# Nanobody design against a Pectobacterium HicB-like antitoxin

The target was a HicB-like antitoxin domain-containing protein from Pectobacterium.

Target sequence: MMKYTICIHQAENGDHSGFVPDIAGCYFAGNSLEAAIADAYAAIDTHLVYQAEKGKAIPLAKDISEYINDDDCRNSYLTCIDIDIAKYTANAI

Starting nanobody, numbered sequentially along the chain: QLQLVESGGGLVQAGGSMRLSCAASRNVDLFVMGWHRQAPGKQRELVAKIFFSFISYADSVKGRFTISRDNTKNTVYLQMNSLKVEDTAVYYCAAEDSRIFVDYWGQGTQVTVSS

The two are predicted to dock like this:
Amino acid sequence: MMKYTICIHQAENGDHSGFVPDIAGCYFAGNSLEAAIADAYAAIDTHLVYQAEKGKAIPLAKDISEYINDDDCRNSYLTCIDIDIAKYTANAI
Amino acid sequence: QLQLVESGGGLVQAGGSMRLSCAASRNVDLFVMGWHRQAPGKQRELVAKIFFSFISYADSVKGRFTISRDNTKNTVYLQMNSLKVEDTAVYYCAAEDSRIFVDYWGQGTQVTVSS
């Protein structure tokens, strides 16, 4: 299991959007917190499959404390999600 | 397929301001929209990008450039203030779909900053 930090912003209308700082280009969104979290799992899966297909190492997750003062996460909150990376390192589905 | 058309480039004196526009042919709400630039003999570099409320700038333009978007017009803007000769480049609008790993590019607009 790897704990990826995610940076999430809630808009006034309830839309949520965010990105995964340890995975370059990995963005997600949803019309609720639950939808955005589900999309984050999908976005991470898509990126890790892509990187494994390219023969690249799975991005290592930095500790969440590395991002507490990150300018890109300003006006948002940080949390972690657990990813089972075994399926990507073994070229599994 | 997505078409991006830049406008607003031209000649400006150092210290001046200019606003670039990028019109998209369809809705781009779920794209990471951005501006890149390429000076003669240099590689294309990211200037600014925007996804919902998340905005990022190259260090060389922070405090001088502002990216924004109007989703009702499918348009992204780059407001460039306090322009320097070093800002002279062709500016490209880009839309990134990170789920299919496809980028869409405009044809570019020339910005020339004279001293």

All structures and outcomes here were predicted by a model, and none was verified by measurement.

## CDR2 and the target's strands

The first design combined V32M in CDR1 with I55Y in CDR2. Val32 had rested against target Tyr27, and Ile55 had grazed target Asp72. Taken as a pair, the substitutions were predicted to bind less tightly than the starting sequence, which remained the parent. Met32 still met target Tyr27, while Tyr55 found no lasting partner. Despite small gains elsewhere, binder Phe54 lost target His9, Ser17 and Gly18, and binder Asp59 approached the like-charged target Asp71. Either shift may have contributed.

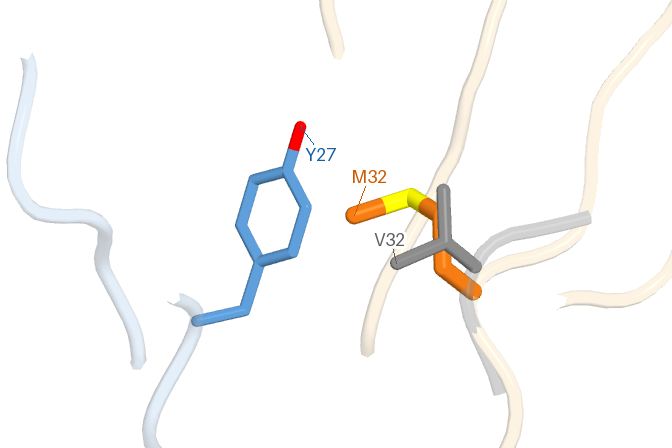
V32M beside target Tyr27, with the old side chain gray, the new one orange and target residues blue. These views use one predicted model apiece and draw its polar contacts as dashes; some don't hold up in repeat predictions, and the text doesn't count them.

Next came F54L and I55T, both in CDR2. Phe54 had covered target Cys7, His9, Ser17, Gly18, Phe19 and Ser76, while Ile55 brushed target Asp72. For this variant, predicted affinity improved, and it became the parent sequence. Leu54 lay against target Ser17, Gly18 and Tyr27, Thr55 stayed marginal, and binder Phe51 gained target Ser17 and Ala29. The smaller leucine may have let the loop seat better, though neither substitution was tested alone.

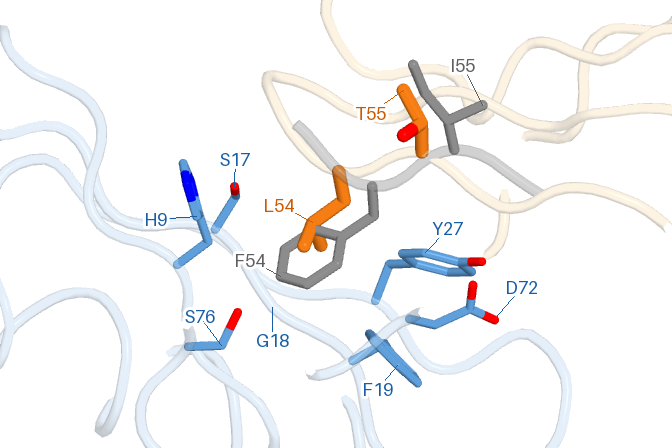
F54L and I55T with target His9, Ser17, Gly18, Phe19, Tyr27, Asp72 and Ser76.

The following design paired F51I with L54F in CDR2. Phe51 had spanned target Ser17, Tyr27, Phe28 and Ala29, and Leu54 had touched target Ser17, Gly18 and Tyr27. Modelled binding after these substitutions was greatly reduced. Ile51 reached only target Tyr27, Phe54 met target Gly18 and Phe19, and polar links to target His9, Asp71 and Asp72 disappeared. Isoleucine probably could not replace the broad face of the ring.

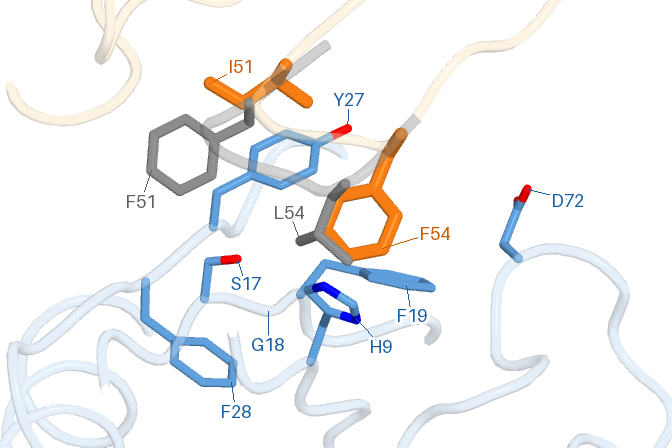
F51I and L54F among target His9, Ser17, Gly18, Phe19, Tyr27, Phe28 and Asp72.

S53N and L54Q altered adjacent CDR2 residues. Ser53 had hydrogen-bonded to target His9 and Ser17, beside Leu54 on target Ser17, Gly18 and Tyr27. Grafting the pair onto the parent sequence sharply loosened its predicted grip. Asn53 touched target His9 without either hydrogen bond. Gln54 contacted target His9 and Phe19 and bonded to the Ser17 backbone, but left Tyr27. A polar amide may have suited this partly aromatic patch poorly.

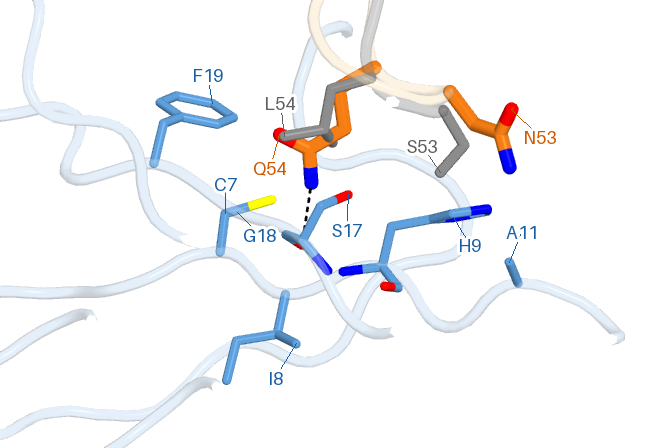
S53N and L54Q near target Cys7 through His9, Ala11, and Ser17 through Phe19.

L54F was then combined with S98D in CDR3. Leu54 had contacted target Ser17, Gly18 and Tyr27, and the Ser98 backbone had bonded to target His47. Together, the substitutions were expected to give weaker binding than the parent sequence. Asp98 kept that bond and added one to the target Tyr27 backbone. Phe54 met target Phe19, Tyr27 and Asp72, with a backbone bond to Ser17. Binder Phe51 lost target Ser17, perhaps displaced by the larger ring.

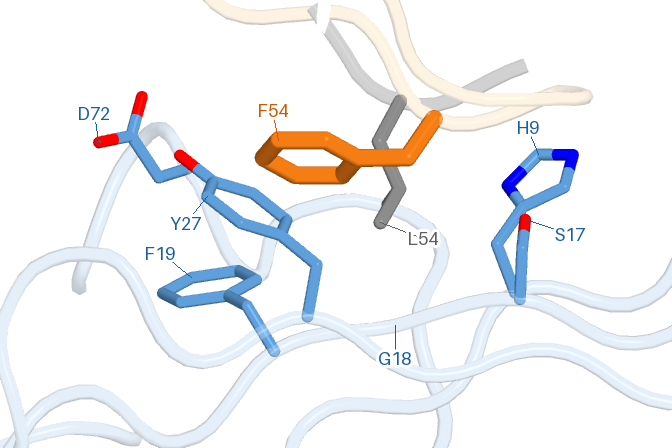
L54F with target His9, Ser17, Gly18, Phe19, Tyr27 and Asp72.

## Aromatic contacts on the target's helix and strands

Y57H in CDR2 accompanied F101M in CDR3. Tyr57 had skimmed target Asp72, while Phe101 lay against the target's helical Thr46, His47 and Tyr50. Computed affinity for this variant declined steeply. Both new residues kept the same partners, and binder Arg99 lost target Thr46. The contacts explained little of so large a drop, although flexible methionine may have fitted the target's rings less well.

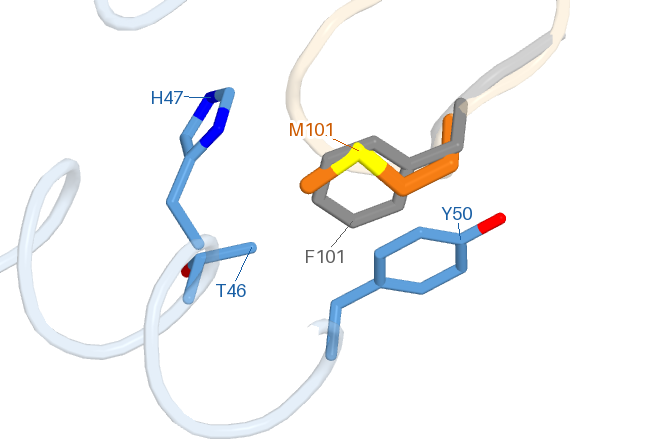
F101M against target Thr46, His47 and Tyr50.

Another design joined F51Y to L54F. Phe51 and Leu54 had shared target Ser17 and Tyr27, with the former also on target Phe28 and Ala29 and the latter on Gly18. Binding after the change was tentatively predicted to be reduced. Tyr51 kept all its partners except target Ser17, which bonded to the binder's Phe54 backbone. That shift had also occurred with L54F and S98D, so the added hydroxyl was not necessarily responsible.

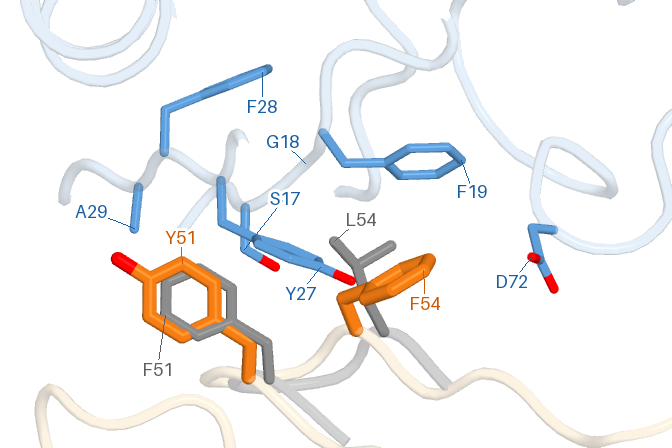
F51Y and L54F beside target Ser17 through Phe19, Tyr27 through Ala29, and Asp72.

F52L in CDR2 came with R99T in CDR3. Phe52 had touched target Ser17 and Ala29. Arg99 had formed a salt bridge with target Asp39, bonded to the Tyr27 backbone and rested on Ala43 and Thr46. Adding both substitutions to the parent sequence greatly weakened its modelled hold. The nanobody could not be placed reliably, leaving no contacts to read. Threonine lacks arginine's reach and charge, a plausible but unisolated cause.

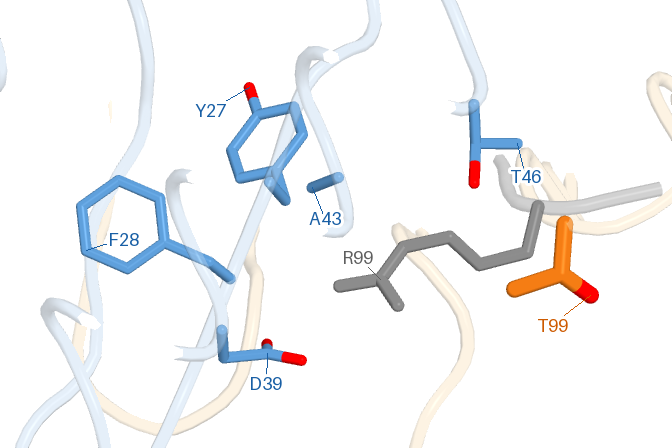
R99T with target Tyr27, Phe28, Asp39, Ala43 and Thr46.

## The CDR2 turn and the flanks of CDR3

S53G in CDR2 was paired with D103E in CDR3. Ser53 had bonded to target His9 and Ser17, whereas Asp103 had no persistent contact. Taken as a whole, the variant was predicted to bind more tightly, and it became the parent sequence. Gly53 only brushed those target residues, and Glu103 remained unengaged. The contacts did not explain the gain, but glycine may have eased the turn's backbone geometry.

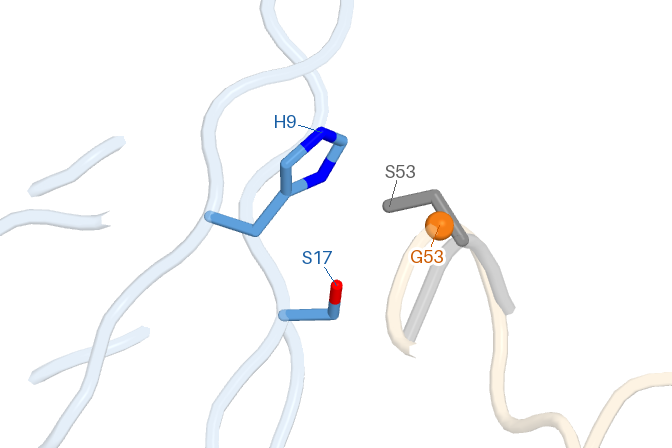
S53G beside target His9 and Ser17.

S56D in CDR2 and S98N in CDR3 followed. Ser56 had hydrogen-bonded to target Asp72, and the Ser98 backbone to target His47. For this design, predicted affinity fell sharply. Asn98 kept its bond and added one to the target Gly25 backbone. However, Asp56 placed a negative charge beside target Asp72, and the salt bridge from binder framework Lys62 to target Asp71 vanished. Repulsion at this acidic patch seemed the likeliest cause.

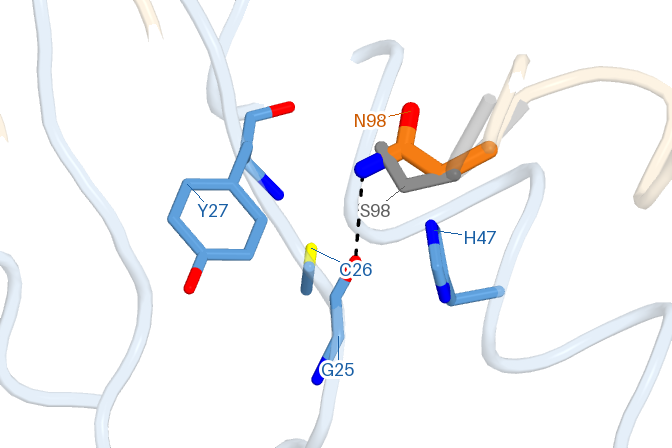
S98N near target Gly25, Cys26, Tyr27 and His47.

L54F was next tried with I100T in CDR3. In this parent, Leu54 had covered target His9, Ser17, Gly18 and Phe19, and Ile100 had no stable partner. Computed binding afterward was much reduced. Phe54 additionally reached target Cys7, Ile8 and Ser76, while Thr100 stayed unengaged. The wider contact did not account for the loss, which might have reflected crowding in CDR2 or an altered CDR3 shape.

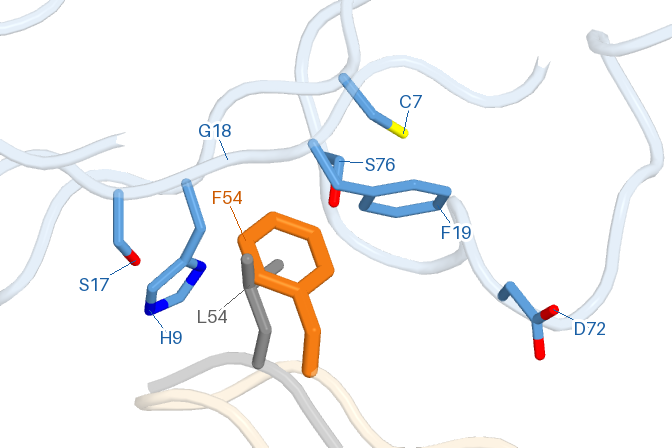
L54F among target Cys7, His9, Ser17, Gly18, Phe19, Asp72 and Ser76.

The single substitution F52G removed the CDR2 ring that had rested on target Ser17 and Ala29. Grafting it onto the parent sequence improved the predicted grip, and it was carried forward. Gly52 scarcely reached target Ser17, but the neighbouring binder Gly53 gained a backbone hydrogen bond to that serine. A smaller, more flexible turn probably let the main chain approach the target strand.

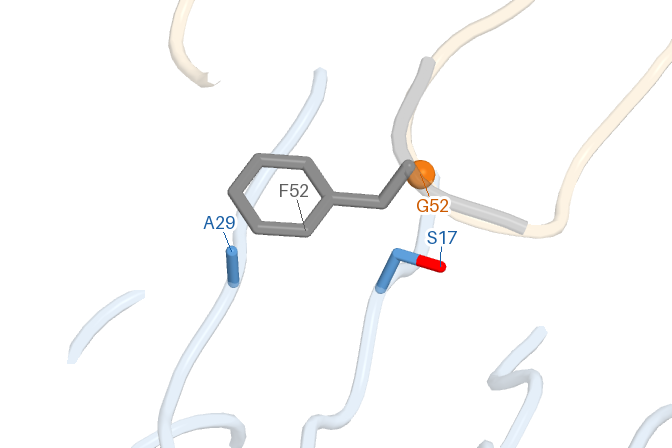
F52G beside target Ser17 and Ala29.

## CDR1

V28I enlarged a CDR1 valine that had made no lasting target contact. Taken alone, the variant was expected to bind about as tightly as the parent sequence, which was retained. Ile28 also found no partner, so the extra carbon presumably had nothing to act on.

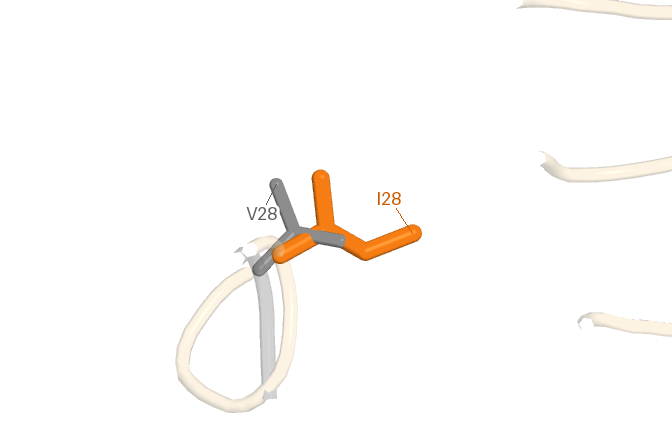
V28I, with no target residue close enough to draw.

F31H replaced a CDR1 phenylalanine that had no regular target partner. For this variant, modelled affinity held roughly steady, and the substitution was not kept. His31 likewise stayed unengaged, suggesting that ring polarity mattered little here.

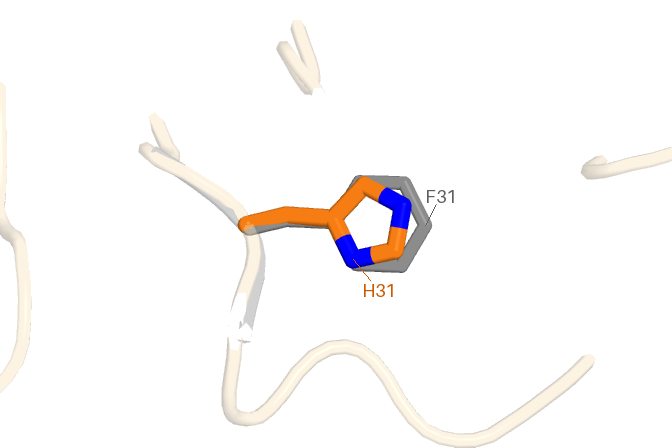
F31H, with no target residue within drawing range.

## Around target Tyr27 and Ser17

K49R and L54R put arginines into CDR2. Lys49 had hydrogen-bonded to target Tyr27, and Leu54 had nestled against target His9, Ser17, Gly18, Phe19 and Tyr27. Predicted binding after the pair was far weaker. No dependable binding orientation emerged. Burying a long, charged side chain in leucine's place may have been costly, though K49R could also have contributed.

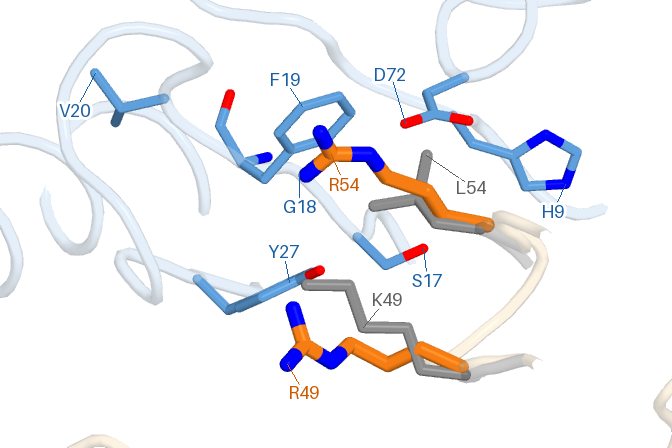
K49R and L54R laid onto the parent's pose, with target His9, Ser17 through Val20, Tyr27 and Asp72.

G52F and T55I restored two starting CDR2 residues. Gly52 had lightly touched target Ser17, as Thr55 had target Asp72. Putting them into the parent sequence loosened its computed grip. Phe52 regained target Ser17 and Ala29, and Ile55 remained peripheral, but binder Gly53 lost its backbone bond to target Ser17. This mirrored F52G and suggested that the turn's fit outweighed the ring's packing.

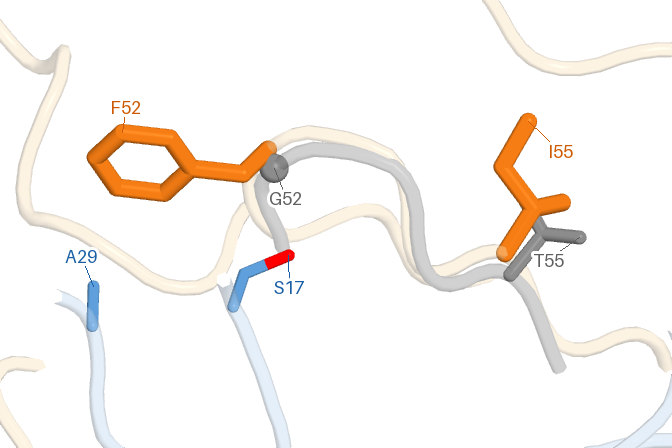
G52F and T55I with target Ser17 and Ala29.

F51V in CDR2 was combined with R99Y in CDR3. Phe51 had covered target Ser17 and Tyr27 through Ala29, while Arg99 engaged target Asp39, Ala43 and the Tyr27 backbone. Taken together, the substitutions were predicted to weaken binding greatly. The model gave no trustworthy complex. Losing both a broad ring and a salt-bridging charge was a likely reason, but their effects could not be separated.

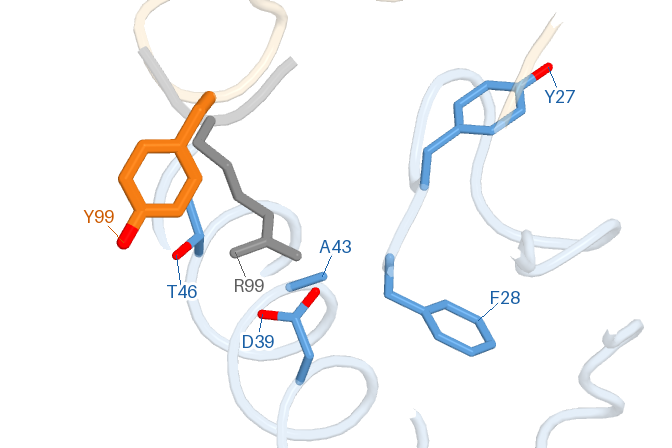
R99Y laid onto the parent's pose, with target Tyr27, Phe28, Asp39, Ala43 and Thr46.

## The whole interface

The best design carried F52G, S53G, F54L, I55T and D103E. It was predicted to bind far better than the starting nanobody, with a confidently modelled interface.

Final sequence: QLQLVESGGGLVQAGGSMRLSCAASRNVDLFVMGWHRQAPGKQRELVAKIFGGLTSYADSVKGRFTISRDNTKNTVYLQMNSLKVEDTAVYYCAAEDSRIFVEYWGQGTQVTVSS

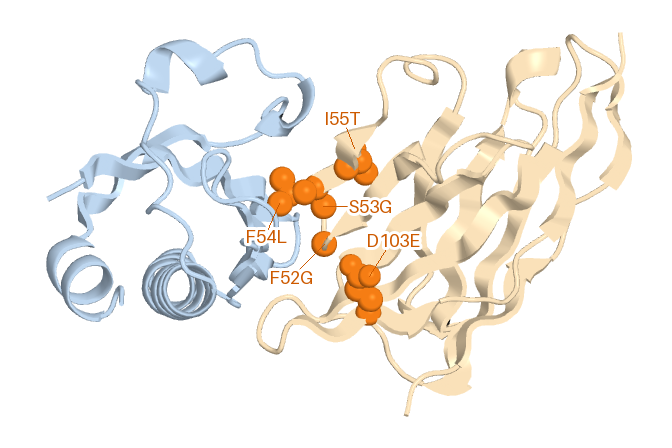
The final complex, with the target pale blue, the binder pale orange and side chains that differ from the start as orange spheres.

Against the target's strands, the predictions favored a binder with aromatic Phe51, a compact Gly52–Gly53 turn and medium-sized, hydrophobic Leu54, with binder Val32 and Lys49 holding target Tyr27. Of the retained substitutions, only F52G was tested alone. Along the target's helix, they favored long, positive Arg99 and aromatic Phe101 in CDR3. Neutral Ser56 and positive Lys62 on the binder suited the target's acidic Asp71 and Asp72, while binder positions 28 and 31 tolerated the changes tried.

On the evidence of paired substitutions, the predictions argued against shrinking binder residue 51, placing phenylalanine, glutamine or arginine at 54, adding negative charge at 56, and replacing Arg99 or Phe101. They generally favored a closely fitting CDR2 backbone over bulkier side chains that touched more of the target.